The target was bacterial peptide deformylase.

Target sequence: MKVLTTPHPFLRHTAKPINQLTTKTIREALQMIDTLKQARDPEGVGLAATQVGLDKRIFILLKPDKQATIYINPQIITTSKLTTSQKYPQDQDRPLEGCLSIPRIWGFVDRPYRIKARYQTFNSDQSNPTLTTVTKTLEGFRAIAFQHETDHLNGILFTDHILKQNGTILKETPSGLQPIKPELLLS

Starting minibinder sequence: GIMDFDELEILRFSELVSLAETTTNEEQRRILLRVLHSYYVMFGQPPRDDPELMRAIEEEARR

The two are predicted to dock like this:
């Protein structure tokens, strides 16, 4: 699949819930996994369906061992008062966010540090996979990743948060990450 | 014992770097390098001041 980049208008779509796990939906999720694993320059660990032109509430996250988790109809049930800027007061420990759809752009986003998440999933290794429902408390990097990918399904880019928070947009240059004026950002 | 991916992903980046630099268990170090690679691909920058660690992270990612 082709990864869409800003300012492509489909990145602003609100994806539709999946009511039934069809053969087409399974195939599309597997194609998203392959697309994510093949991504180079930049590499990625997360991919939402709207980033590949699919109008479905699906995203993929890769674990460090390259095992993929499929998230269907993801929901954020509750969020902590504690935020990532409070949990990580030192920039060296605070995760930057980036996105395959906004190449070479990074920034800090202030988000709830901990969330209660609910989603459906299936095991792609099964011959007849079925949906199971998971409810789980997530914190740190996983909570950030879940919120980042869920935002994509609502047509929200991480840079939207940075601008609302009066934060800094960083661009990759040969000399490292450099601040840019918000006016130069494609959205 | 060996810390798995889920245990390591809640640690601070500086803690992951320190563990990768000090652990003597080779399996634990490989797991840490994979976590650090995932960390900077999506959620953080690699340590800019540690070219030896950066080379190790990239080498493990290519396995």
């Amino acid at each position: 699949m082709k990864v869409l980049t800003t300012p492509h208008p489909f990145l602003r779509h609100t994806a539709k819930p999946i009511n039934q796990l069809t053969t087409k939906t399974i195939r599309e999720a597997l194609q998203m996994i392959d697309t994510l694993k093949q991504a180079r320059d930049p590499e990625g660990v997360g991919l939402a369906a709207t980033q590949v032109g699919l109008d479905k509430r699906i995203f993929i996250l890769l674990k460090p061992d390259k095992q993929a988790t499929i998230y269907i109809n993801p929901q954020i049930i509750t969020t902590s008062k504690l935020t990532t800027s409070q949990k990580y007061p030192q920039d060296q420990d605070r995760p930057l966010e980036g996105c395959l759809s906004i190449p070479r752009i990074w920034g800090f986003v202030d988000r709830p540090y901990r969330i209660k998440a609910r989603y459906q999933t299936f095991n792609s290794d099964q011959s007849n996979p079925t949906l199971t429902t998971v409810t789980k408390t997530l914190e740190g990097f996983r909570a950030i990743a879940f919120q980042h990918e869920t935002d994509h399904l609502n047509g929200i880019l991480f840079t939207d948060h940075i601008l609302k928070q009066n934060g800094t947009i960083l661009k990759e240059t040969p000399s490292g990450l450099q601040p840019i004026k918000p006016e130069l950002l494609l959205s | 014992g060996i810390m798995d991916f889920d245990e390591l992903e809640i640690l601070r980046f500086s803690e992951l770097v320190s563990l990768a630099e000090t652990t003597t268990n080779e399996e634990q170090r490989r797991i840490l390098l994979r976590v650090l690679h995932s960390y900077y691909v999506m959620f953080g920058q690699p340590p800019r001041d540690d070219p030896e660690l950066m080379r190790a992270i990239e080498e493990e990612a290519r396995r």

All structures and binding effects described here were computed, and none was measured.

Binding to the target under the binder substitution H37Y was predicted to be roughly preserved. In helix 3, histidine had hydrogen-bonded to target E43. Tyrosine kept that bond and also packed against E43, while binder M42 gained contact with target F141. The extra packing brought no clear benefit, so the starting design remained the baseline.

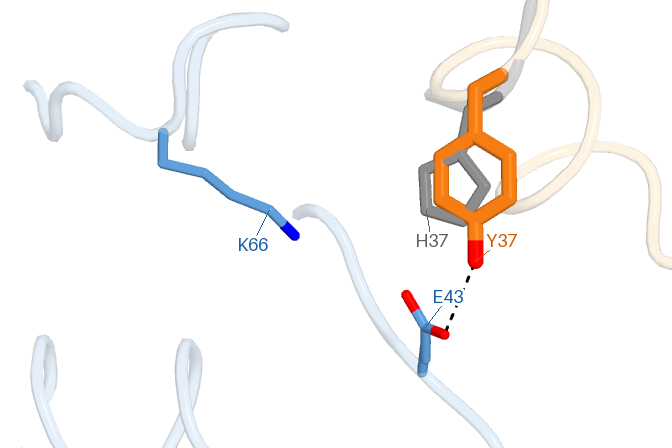
H37Y is shown near target E43 and K66, with the old side chain gray, the new one orange and target residues blue. Dashes in these pictures mark polar contacts in a single prediction; a bond that most other predictions lack is treated as absent in the text.

Within the binder, F5R greatly decreased predicted affinity. The phenylalanine in helix 1 had rested against target P64 and D65, whereas the arginine design could not be placed on the target with confidence. A flat aromatic ring probably suited the proline surface better than a flexible, charged chain, even with an aspartate nearby. F5 was retained.

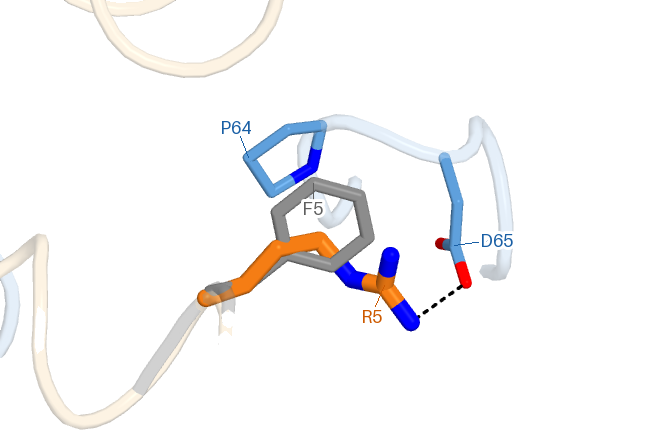
F5R is shown with target P64 and D65.

In silico, G44N raised affinity for the target. The glycine, in the loop after helix 3, had only grazed target L96, but asparagine packed against target W106. Binder E9, S38 and M42 also gained contact with target F141. Adding a side chain apparently let the loop use a tryptophan surface that glycine could not reach. This design became the baseline.

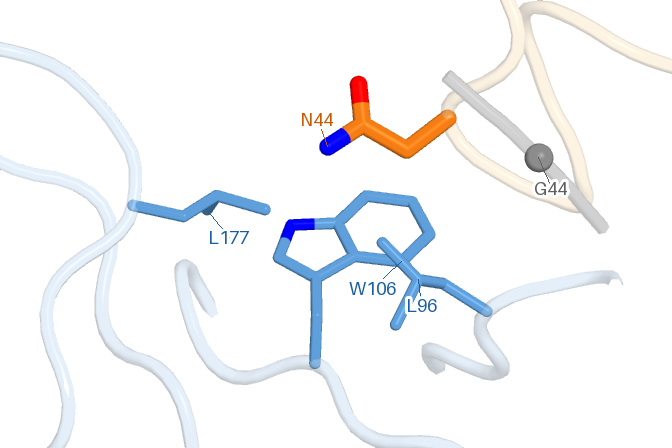
G44N is shown with target L96, W106 and L177.

D6Q made predicted binding much weaker. The aspartate in helix 1 had formed a salt bridge with target R142, and no reliable bound arrangement emerged after its replacement. Glutamine can form hydrogen bonds but carries no charge, which suggested that the attraction to arginine mattered. The baseline kept D6.

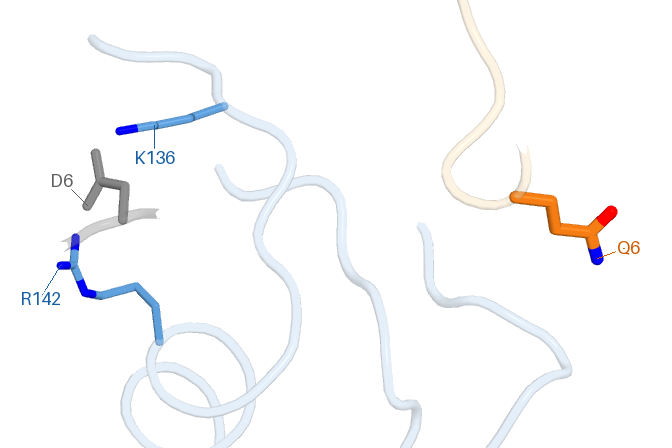
D6Q is laid onto the earlier design's pose, beside target K136 and R142.

Binding under F43W + A61G was predicted to be impaired. In helix 3, F43 had packed against target P95, L96, F141 and I144. Tryptophan kept the backbone hydrogen bond to L96 but traded its packing there for contact with target E97. In helix 4, A61 had made a backbone hydrogen bond to target K66, which glycine merely brushed. Either the bulkier ring or the more flexible helix could have been responsible, and neither substitution was kept.

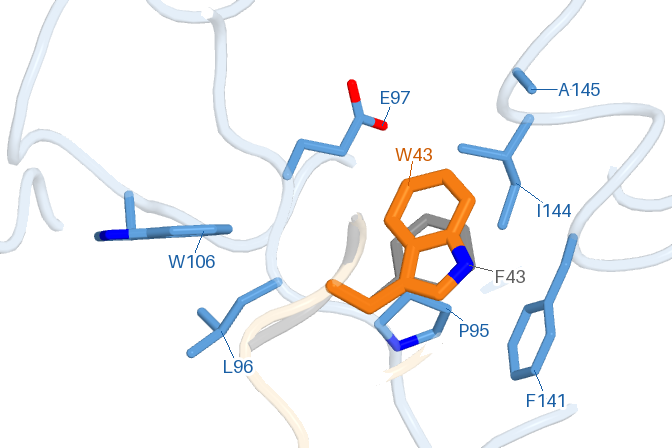
F43W is shown among target P95, L96, E97, F141 and I144.

The F13N change in binder helix 2 decreased computed affinity. Phenylalanine had made only glancing contact with target Q92 and D93. Asparagine added a hydrogen bond to the Q92 backbone, but binder S38 lost its packing against target F141. The ring may have supported the binder's own structure, although the contacts did not establish this. The baseline was unchanged.

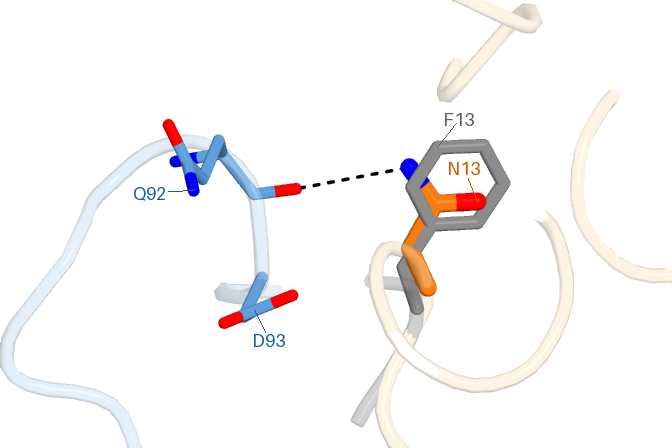
F13N is shown beside target Q92 and D93.

In the calculations, S38Q raised affinity. Serine in helix 3 had packed only against target F141. Glutamine kept that contact, reached target V45, K63 and P64, and hydrogen-bonded to target R142 and the backbone of target L62 and K63. Its length and terminal amide probably let it satisfy polar groups beyond serine's reach. Elsewhere, binder E9 gained packing against R142, while binder Q45 lost a hydrogen bond to the backbone of target R94. S38Q joined G44N in the baseline.

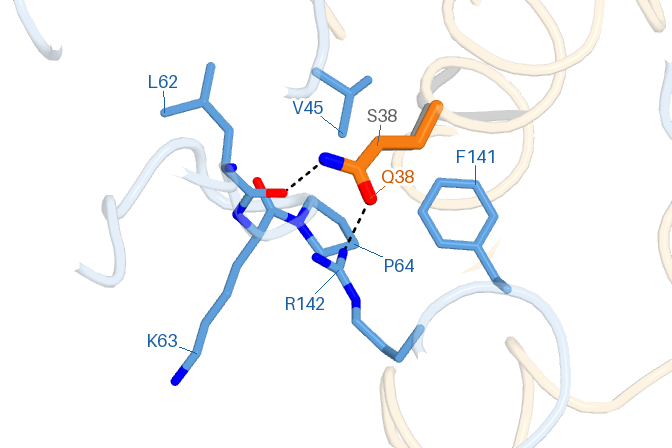
S38Q is shown among target V45, L62, K63, P64, F141 and R142.

F13N + Y39S made modelled binding weaker. Binder N13 formed a backbone hydrogen bond to target D93, and binder Q45 regained its bond to target R94. In helix 3, however, serine scarcely reached target F141, against which Y39 had packed. Binder E9 also lost its backbone hydrogen bond with F141 and its packing against target F141 and R142. Removing the tyrosine ring was plausibly costly, but F13N had already been unfavorable alone, so the blame could not be assigned to Y39S. Both were discarded.

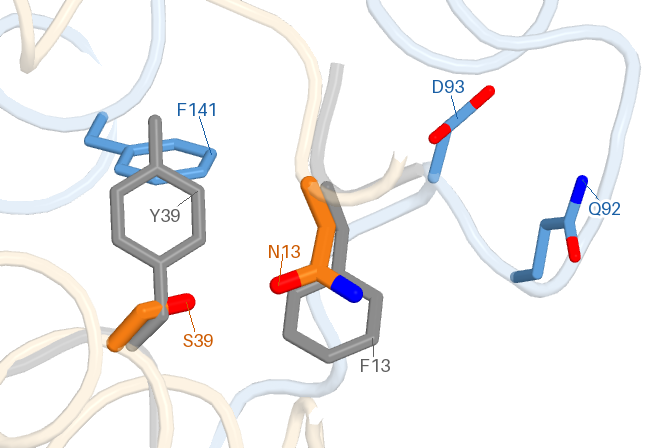
F13N + Y39S is shown with target Q92, D93 and F141.

Binding under F43M was predicted to be severely impaired. Methionine packed against target P95, L96 and F141, but lacked phenylalanine's contact with target I144 and its backbone hydrogen bond to L96. Hydrogen bonds from binder E9, H37 and Q45 to target F141, E43 and D93, respectively, also disappeared. A rigid ring of phenylalanine's size seemed to seat the binder on this hydrophobic patch better than a flexible chain did. F43 stayed.

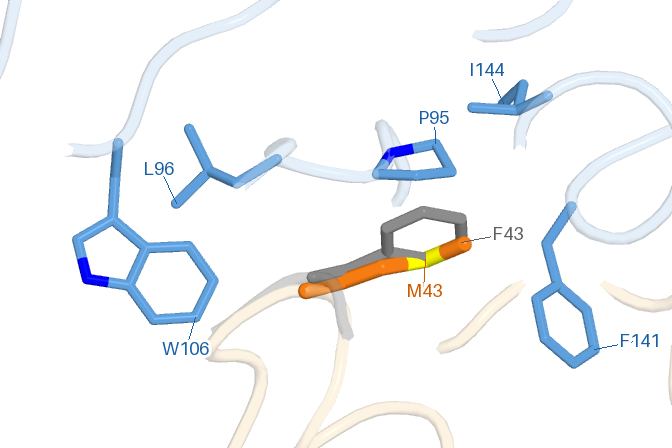
F43M is shown among target P95, L96, W106, F141 and I144.

Within the binder's loop after helix 3, N44F + Q45E sharply decreased predicted affinity. Position 44 exchanged contact with target W106 for target L177. Position 45 lost its hydrogen bond to the backbone of target D93 and made no lasting contact, and binder H37 lost its bond to target E43. Glutamate lacks glutamine's donor group and may have been repelled by D93, but the two substitutions were not tested separately. Neither was carried forward.

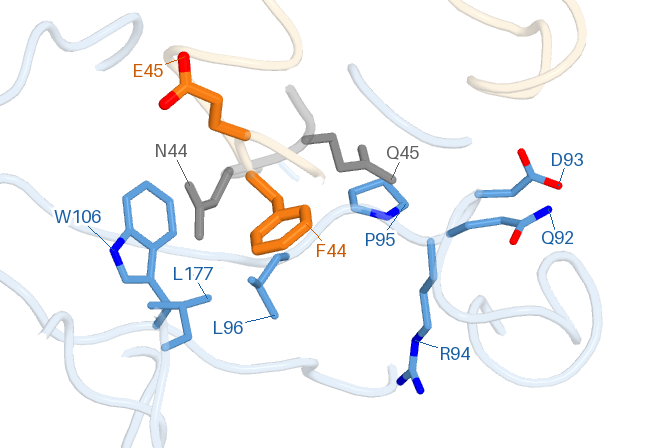
N44F + Q45E is shown with target residues including D93, W106 and L177.

In silico, S14H + Q38L lowered affinity drastically. S14 in helix 2 had hydrogen-bonded to target D93 through both backbone and side chain, while binder Q38 had bonded to target L62, K63 and R142. The new design's position on the target was too uncertain to interpret. Leucine cannot reproduce an amide's hydrogen bonds, and histidine may have been too large to replace serine, so either could have contributed. The baseline kept S14 and Q38.

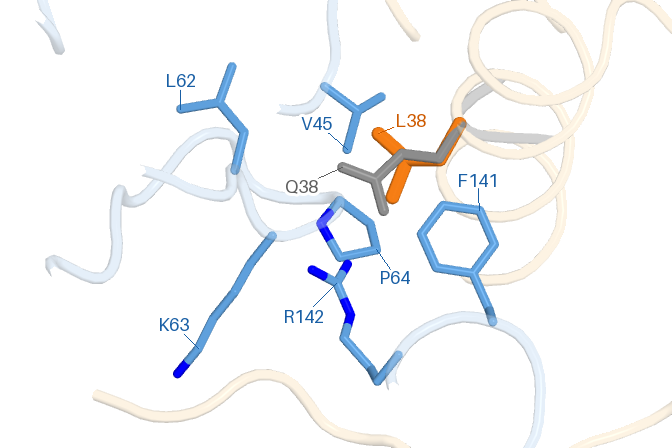
Q38L is laid onto the earlier design's pose, among target V45, L62, K63, P64, F141 and R142.

R34L made little difference to predicted binding. Arginine and leucine both lay against target P64 from helix 3, suggesting that this contact needed a stretch of hydrocarbon more than a positive charge. The baseline stayed as it was.

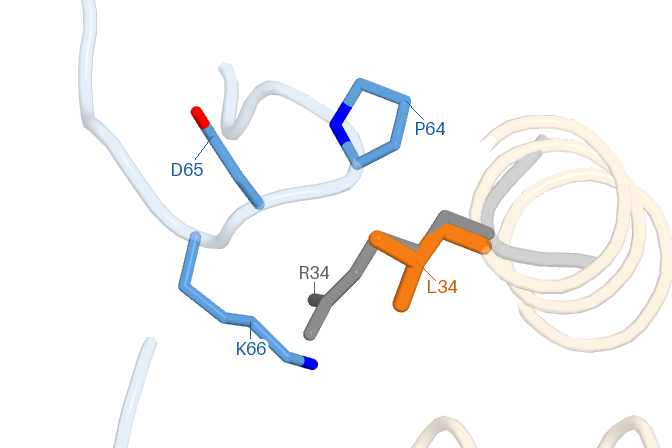
R34L is shown beside target P64, D65 and K66.

Binding under Y39F was computed to be impaired. Phenylalanine still packed against target F141, but binder E9 lost its backbone hydrogen bond to that residue, as it had in the design containing Y39S. The tyrosine hydroxyl may therefore have helped to position the neighboring part of the binder. Y39 was retained.

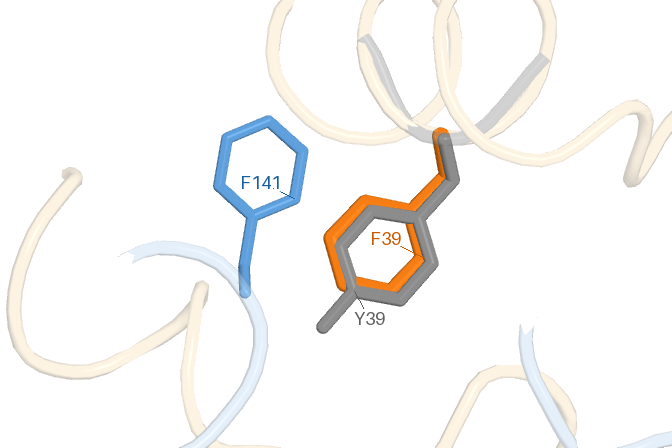
Y39F is shown beside target F141.

Within the binder, R12K + R34L increased predicted affinity. Lysine, in the loop between helices 1 and 2, packed against target Y88 and D93 as arginine had, and position 34 stayed against target P64. Because R34L alone had been neutral, the gain pointed to R12K, by itself or in combination, although the unchanged contacts did not explain it. Both substitutions entered the baseline.

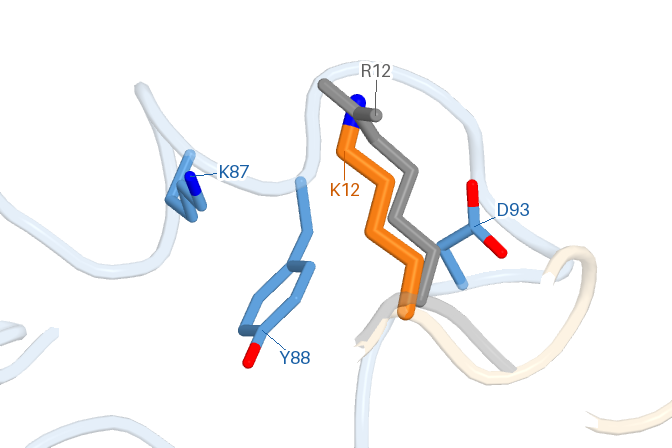
R12K is shown with target K87, Y88 and D93.

In the calculations, E21R + P46V raised affinity. Neither position 21 in helix 2 nor position 46 in the loop after helix 3 made a persistent target contact before or after substitution. An indirect effect through overall charge or loop shape was possible, but the contacts offered no explanation, and neither substitution could be credited alone. Both were kept.

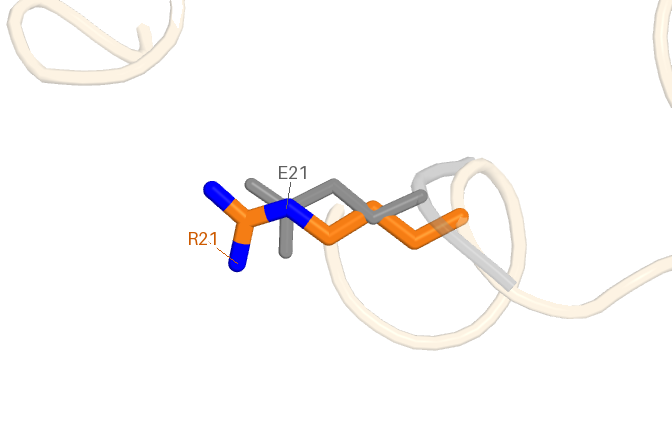
E21R is shown with no target residue close enough to be drawn.

The best design overall thus carried R12K + E21R + R34L + S38Q + G44N + P46V. It was predicted to bind far better than the starting design, with a confidently modelled interface.

Final minibinder sequence: GIMDFDELEILKFSELVSLARTTTNEEQRRILLLVLHQYYVMFNQVPRDDPELMRAIEEEARR

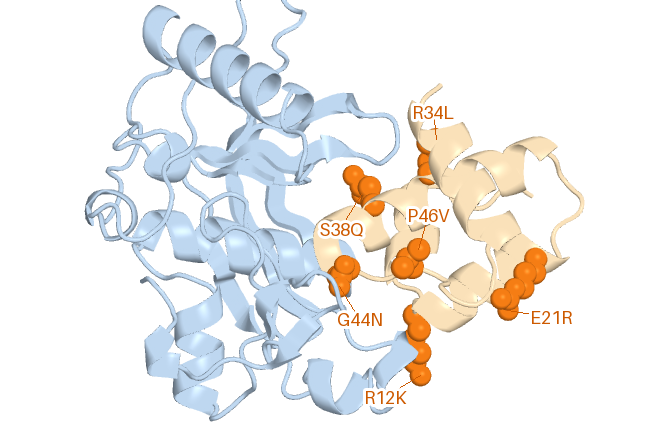
The final complex is shown with the target pale blue, the binder pale orange and side chains that differ from the start as orange spheres.

Taken together, the predictions favored a binder whose helix 3 combined hydrophobic packing with well-placed hydrogen bonds. This meant phenylalanine at 43 against target P95, F141 and I144, tyrosine at 39 against F141, and glutamine at 38 reaching target R142 and the L62 and K63 backbone. Binder V41 and M42 covered target V45, and asparagine at 44 extended the interface to target W106. Position 34 tolerated arginine or leucine, and position 37 histidine or tyrosine.

Nearer the binder's N terminus, the favored design placed an aromatic ring at 5 against target P64, glutamate at 9 in a salt bridge with target R142, and lysine at 12 and serine at 14 beside target D93. Aspartate at 6 and phenylalanine at 13 were also preferred, although neither was among the final interface contacts. The predictions argued against arginine at 5, neutralizing position 6, removing the hydroxyl at 39 or giving up the ring at 43. Less certainly, because those substitutions came in pairs, they disfavored enlarging the ring at 43 or replacing the neutral polar side chains at 14, 38, 44 and 45 with bulky, hydrophobic or acidic ones.